# Mutating a minibinder against a DUF433 domain

The target is a DUF433 domain-containing protein from Rhodohalobacter, and the sequence used may be a single domain of it.

Target sequence: MAPGNNPIEKRKDVLGGTPVFKSTRVPVSTFFEYLELGHTINDFLNDFPTVSREQAIQVLEKFKDQLLQPQ

Starting minibinder, 89 residues: SFAEAVLDLVIELVKHEDELSEEIKKHAKEVIRLFTRFLKKRGKISESEAKKMKKEILKALKALKKSLKGEHSEIRKKIKKAIREALND

Backbone model:
Amino acid sequence: MAPGNNPIEKRKDVLGGTPVFKSTRVPVSTFFEYLELGHTINDFLNDFPTVSREQAIQVLEKFKDQLLQPQ
Amino acid sequence: SFAEAVLDLVIELVKHEDELSEEIKKHAKEVIRLFTRFLKKRGKISESEAKKMKKEILKALKALKKSLKGEHSEIRKKIKKAIREALND
Repeated sequence: MAPGNNPIEKRKDVLGGTPVFKSTRVPVSTFFEYLELGHTINDFLNDFPTVSREQAIQVLEKFKDQLLQPQ
Repeated sequence: SFAEAVLDLVIELVKHEDELSEEIKKHAKEVIRLFTRFLKKRGKISESEAKKMKKEILKALKALKKSLKGEHSEIRKKIKKAIREALND
């Protein structure tokens, strides 16, 4: 089975279970804080190089799916 | 919906950031900033304040569209859709 990767991970030993980008200690909330402050995606990725652009895009797509009703 | 249309635009902007001129990125950052604030506050503010925030986003969308100078057709299509959704309210 090809990886259907969830870009978000919760681990009790990482920031008390706060949602982080998979295989990192970077909170998903930090990404949205960067966007709220007017930073670019590249600003975020340069500051948190363990996160890939693909992971950031996947988070945005999952955010869209979870907040918007399918109909 | 307005929120869905702008989020689709944001995803497209993120996918293609390295291809965008600095002028375009300046306007894209403003759209993303305003929209992110709007999403955070949606449902927690008055209808009047929500309309005010949507008007600011609409202004930023028009500035972004102008900066494209007819290029980046997929981004432009998503801006036009977002503008239509904002005006349908």

The target's site combines a hydrophobic surface (F32, L35, L37, I41, I57, L60, F63, L67, L68) with charged residues (E36, R53, E61, K64) and a polar stretch from loop residue T40 to helical N42. The binder meets it with its first two helices.

All structures and effects described here come from computation, and none is an experimental measurement. Mutations are in the binder, and each mutant is compared with the parent sequence, the best design so far.

## V to T at position 10 and K to R at position 15

Predicted binding is stronger. Binder T10, like the valine before it, only grazes target L60. R15 keeps the lysine's packing on target I57 and adds a salt bridge to E61, a plausible source of the gain, although neither mutation is tested alone. This mutant becomes the parent sequence.

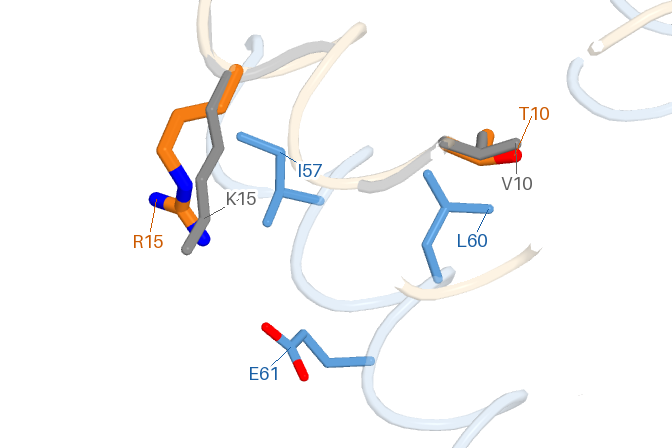
Positions 10 (V to T) and 15 (K to R) beside target I57, L60 and E61, with old side chains gray, new ones orange and target residues blue. Only one of the repeated predictions is pictured each time, with dashes for its possible hydrogen bonds; only those that persist from model to model count as bonds in the text.

## I to V at position 11 and K to P at position 40

Predicted affinity decreases sharply, and the mutant is set aside. Binder V11 still rests on target L60 and E61, but with one carbon fewer. Proline removes the salt bridge from binder K40 to target E36 and, lacking a backbone NH, may also distort helix 2.

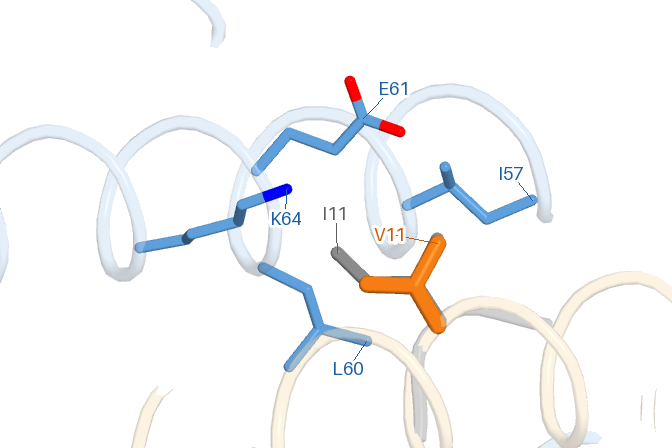
I to V at position 11, with target I57, L60, E61 and K64.

## V to N at position 14 and T to A at position 36

Computed binding drops steeply, and no reliable pose emerges. In the parent sequence, binder V14 packs on target I41 and L60, and binder T36 on target L35 and E36. A polar amide on that hydrophobic patch is probably costly, and alanine offers less packing surface. Neither mutation is kept.

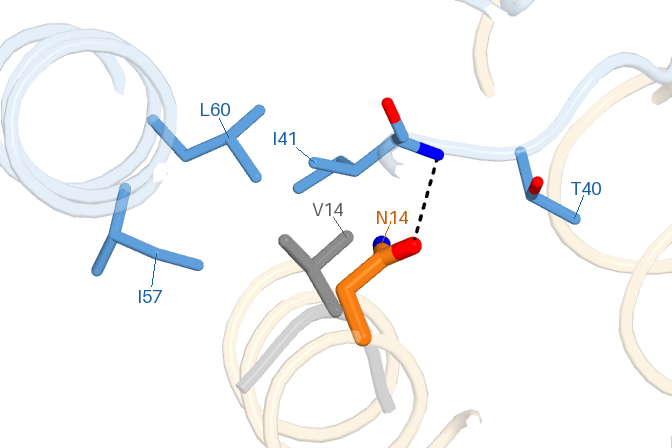
V to N at position 14, with target T40, I41, I57 and L60.

## I to M at position 11 and E to N at position 17

This pair is predicted to impair binding severely and is discarded. Binder E17 hydrogen-bonds to target T40 and N42 and to the backbone of I41 and N42, a network that shorter, neutral asparagine may be unable to span. Methionine replaces a branched side chain with a flexible one over target L60. The pose is too uncertain to assign new contacts.

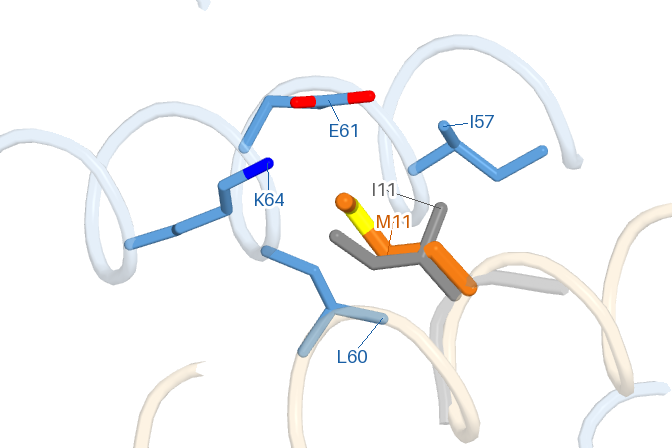
I to M at position 11, overlaid on the earlier design's pose, with target I57, L60, E61 and K64.

## E to A at position 17 and L to I at position 39

Predicted binding is much weaker, so the parent sequence stands. Binder A17 has no side-chain group for hydrogen bonding and merely brushes target N42 and R53. Binder I39 packs on target F63 as leucine does, which makes position 17 the likelier cause.

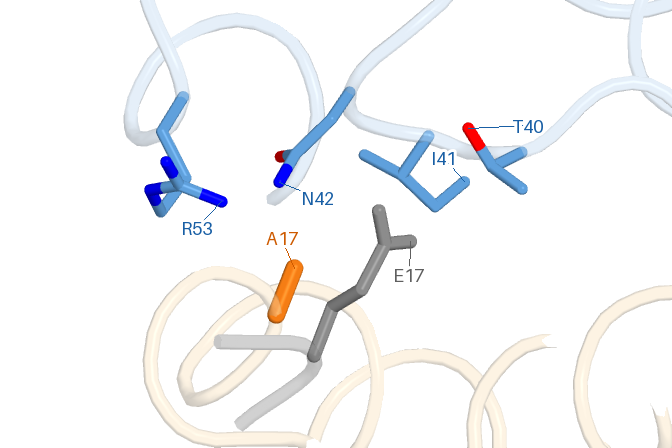
E to A at position 17, with target T40, I41, N42 and R53.

## E to D at position 17 and K to R at position 40

Predicted affinity decreases, and neither mutation is retained. Binder R40 preserves the salt bridge to target E36 and adds packing there. D17 still packs on target I41 and hydrogen-bonds to N42, but loses the bonds to T40 and the backbone. The same charge on a shorter side chain appears insufficient.

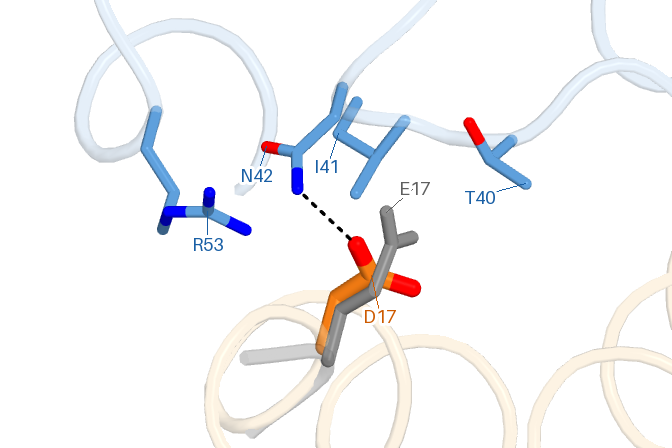
E to D at position 17, with target T40, I41, N42 and R53.

## V to L at position 14 and E to N at position 17

Computed binding falls a long way, with no trustworthy pose, and the mutant is dropped. Leucine is hydrophobic but may crowd the space valine occupies against target I41 and L60. Asparagine, however, again replaces the hydrogen-bonding binder E17, so leucine cannot be judged separately.

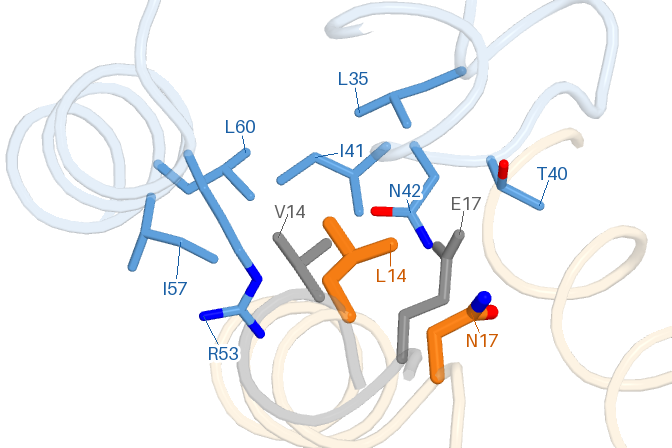
V to L at position 14 and E to N at position 17, with target L35, T40, I41, N42, R53, I57 and L60.

## E to V at position 4 and D to N at position 18

Computed binding goes up. Binder E4 packs only on target L68, whereas V4 lies against K64, L67 and L68; a nonpolar side chain plausibly suits these leucines and the lysine's hydrocarbon stem. Binder N18 keeps the hydrogen bond to target N42 but gives up the salt bridge to R53, which appears dispensable here. Both mutations enter the parent sequence.

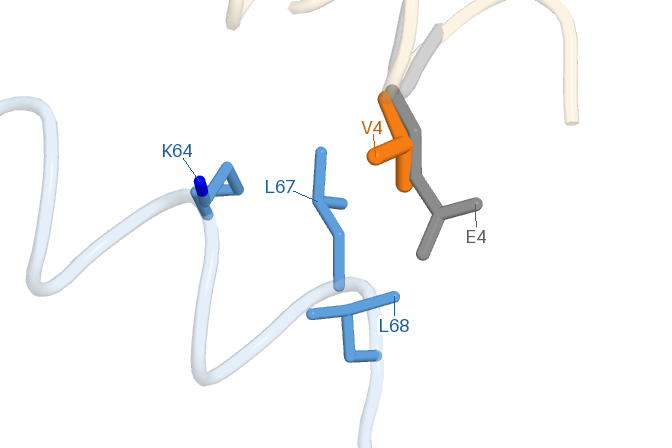
E to V at position 4, with target K64, L67 and L68.

## R to H at position 15 and R to Q at position 37

Predicted binding is weaker, and both arginines stay. Binder H15 still packs on target I57 but, being shorter and mostly neutral, forms no salt bridge to E61. Binder Q37 still packs on target E36. Each mutation removes a positive charge beside a glutamate, which may explain the decline.

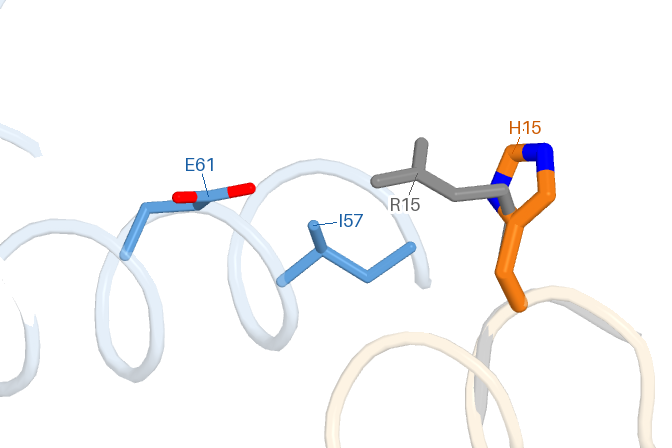
R to H at position 15, with target I57 and E61.

## L to I at position 7 and L to M at position 39

These mutations are predicted to improve binding and are carried forward. Binder I7 keeps contact with target K64 but leaves F63, while binder M39 shifts from target F63 to L67. Elsewhere, binder R15 loses its salt bridge to target E61, and binder E17 its hydrogen bond to target T40. The contacts do not explain the gain.

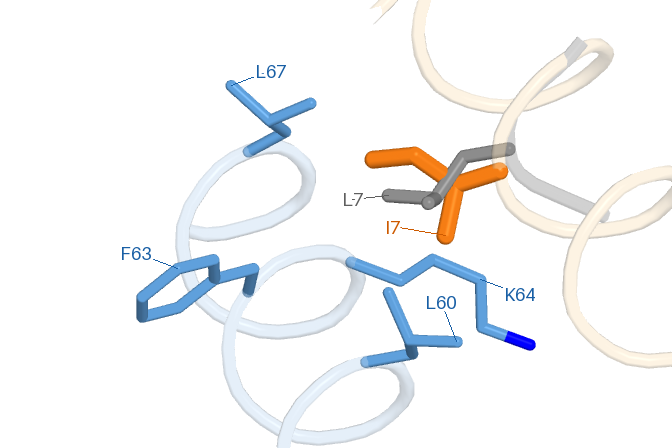
L to I at position 7, with target L60, F63, K64 and L67.

## A to L at position 3 and M to F at position 39

Predicted affinity is essentially unchanged, so the parent sequence remains. Binder L3 packs on target L67, which alanine scarcely reaches, and binder F39 trades L67 for F63. The salt bridge from binder R15 to target E61 returns. This hydrophobic patch seems to accept several arrangements.

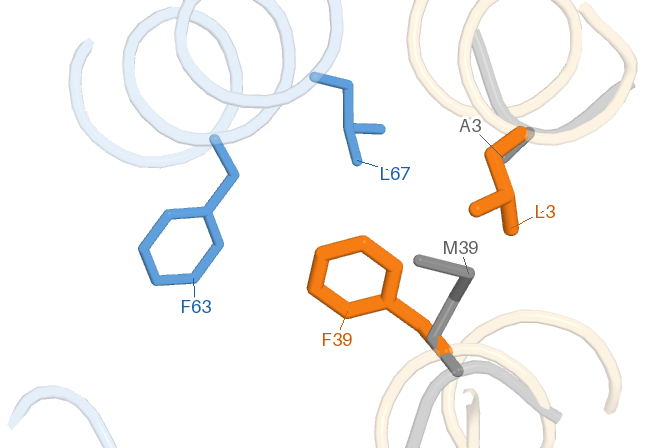
A to L at position 3 and M to F at position 39, with target F63 and L67.

## I to V at position 11 and R to Y at position 33

Predicted affinity decreases greatly, and the mutant is rejected. Binder V11 holds target L60 but loses E61. Binder R33 lies along target E36, L37 and G38, whereas the stiffer, uncharged tyrosine touches only E36. Binder V4 also parts from target L67, and binder K29 from target G38, suggesting looser packing along both helices.

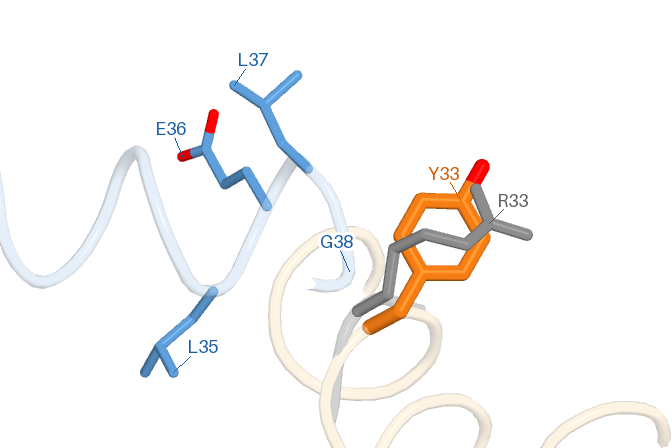
R to Y at position 33, with target L35, E36, L37 and G38.

## D to E at position 8 and E to Q at position 17

Computed binding goes down substantially, and neither mutation is adopted. Binder E8 packs on target K64 without aspartate's salt bridge. Binder Q17 retains only packing and a backbone hydrogen bond at target N42, and binder K29 loses target T40. Glutamine has glutamate's length, but its amide is probably a poorer partner for backbone NH groups than a carboxylate.

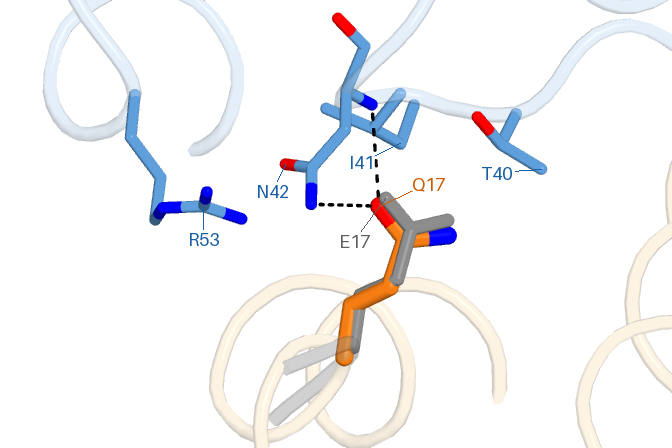
E to Q at position 17, with target T40, I41, N42 and R53.

## I to T at position 11 and K to V at position 40

Predicted binding is far weaker, leaving the parent sequence in place. Smaller and more polar, binder T11 contacts target I57 instead of L60 and E61. Binder V40 hardly reaches target E36 and cannot form a salt bridge, and binder K29 loses target G38. Either mutation could account for the drop.

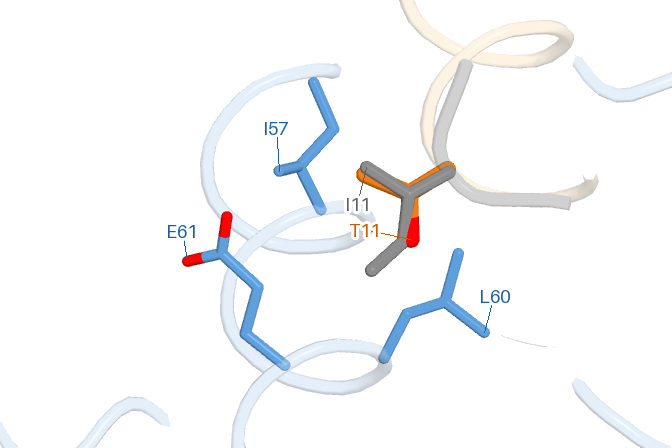
I to T at position 11, with target I57, L60 and E61.

## T to V at position 36 and R to I at position 42

Computed binding stays about level, and the pair is not taken up. Binder V36 matches threonine's shape and its packing on target F32, L35 and E36, so the hydroxyl seems unnecessary. In a binder loop, I42 loses arginine's faint contact with target L67. Binder R33 also slips off target L37.

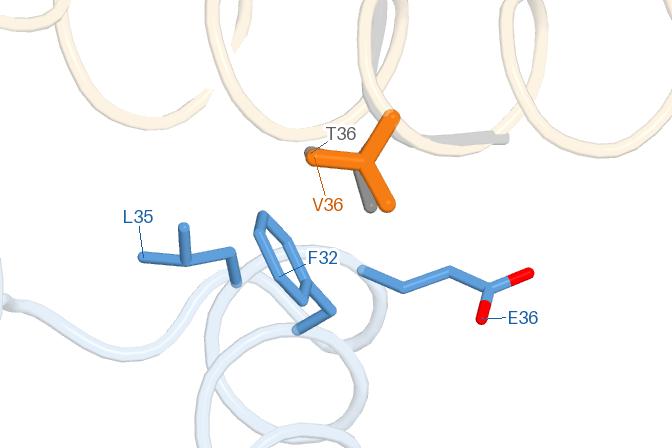
T to V at position 36, with target F32, L35 and E36.

## I to R at position 7 and V to K at position 14

The mutations are predicted to impair binding heavily and are discarded; no dependable pose is found. Arginine would put a positive charge where binder I7 meets target K64, and lysine another where binder V14 meets target I41 and I57, near R53. Charge repulsion and lost hydrophobic packing are both plausible causes.

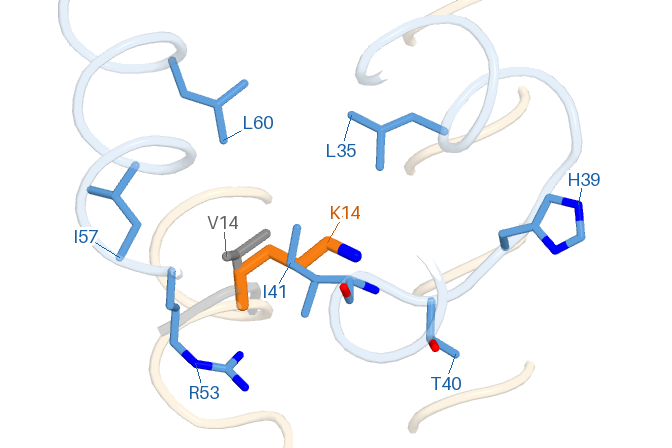
V to K at position 14, overlaid on the earlier design's pose, with target L35, H39, T40, I41, R53, I57 and L60.

## V to G at position 6 and K to R at position 55

Predicted affinity hardly moves, and the parent sequence is retained. Neither position makes lasting contact with the target, before or after mutation. Elsewhere, binder R15 and E17 regain their bonds to target E61 and T40, while binder E17 and M39 lose packing on target N42 and L67.

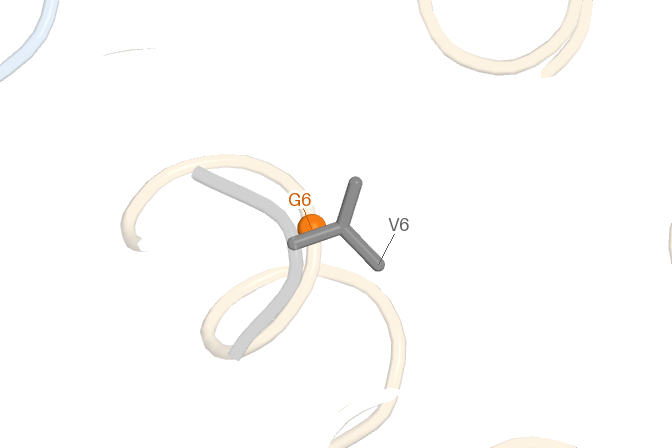
V to G at position 6, with no target residue near enough to draw.

## The resulting design

The best design is the mutant that introduced I7 and M39, and it also carries V4, T10, R15 and N18. Its predicted binding is much stronger than that of the starting design, and its interface is modelled with confidence.

Final sequence: SFAVAVIDLTIELVRHENELSEEIKKHAKEVIRLFTRFMKKRGKISESEAKKMKKEILKALKALKKSLKGEHSEIRKKIKKAIREALND

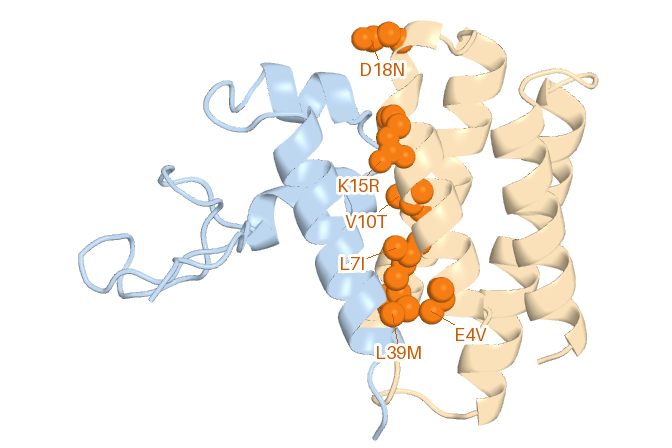
The final complex, with the target pale blue, the binder pale orange and side chains that differ from the start as orange spheres.

## What the predictions favor

Because the mutations come in pairs, preferences at individual positions are inferences. On helix 1, the predictions favor glutamate at binder position 17, where it hydrogen-bonds to the backbone of target I41 and N42. Every mutant with a shorter or neutral residue there has weaker predicted binding. They also favor the branched hydrophobic side chains of binder I11, on target L60 and E61, and binder V14, on target I41 and I57. No replacement tried at either position is part of an improvement.

Around this core, the favored binder residues are nonpolar at positions 4, 7 and 39, facing the target's K64 to L68 stretch. Charges are best matched, with binder D8 opposite target K64, binder R15 near target E61, and binder R33, R37 and K40 around target E36. Binder position 36 accepts threonine or valine, and position 18 can hydrogen-bond to target N42 without a charge.

The changes to avoid are shortening or neutralizing binder E17, resizing or adding polarity to I11 and V14, placing proline in helix 2, and removing the positive charges that face the target's glutamates.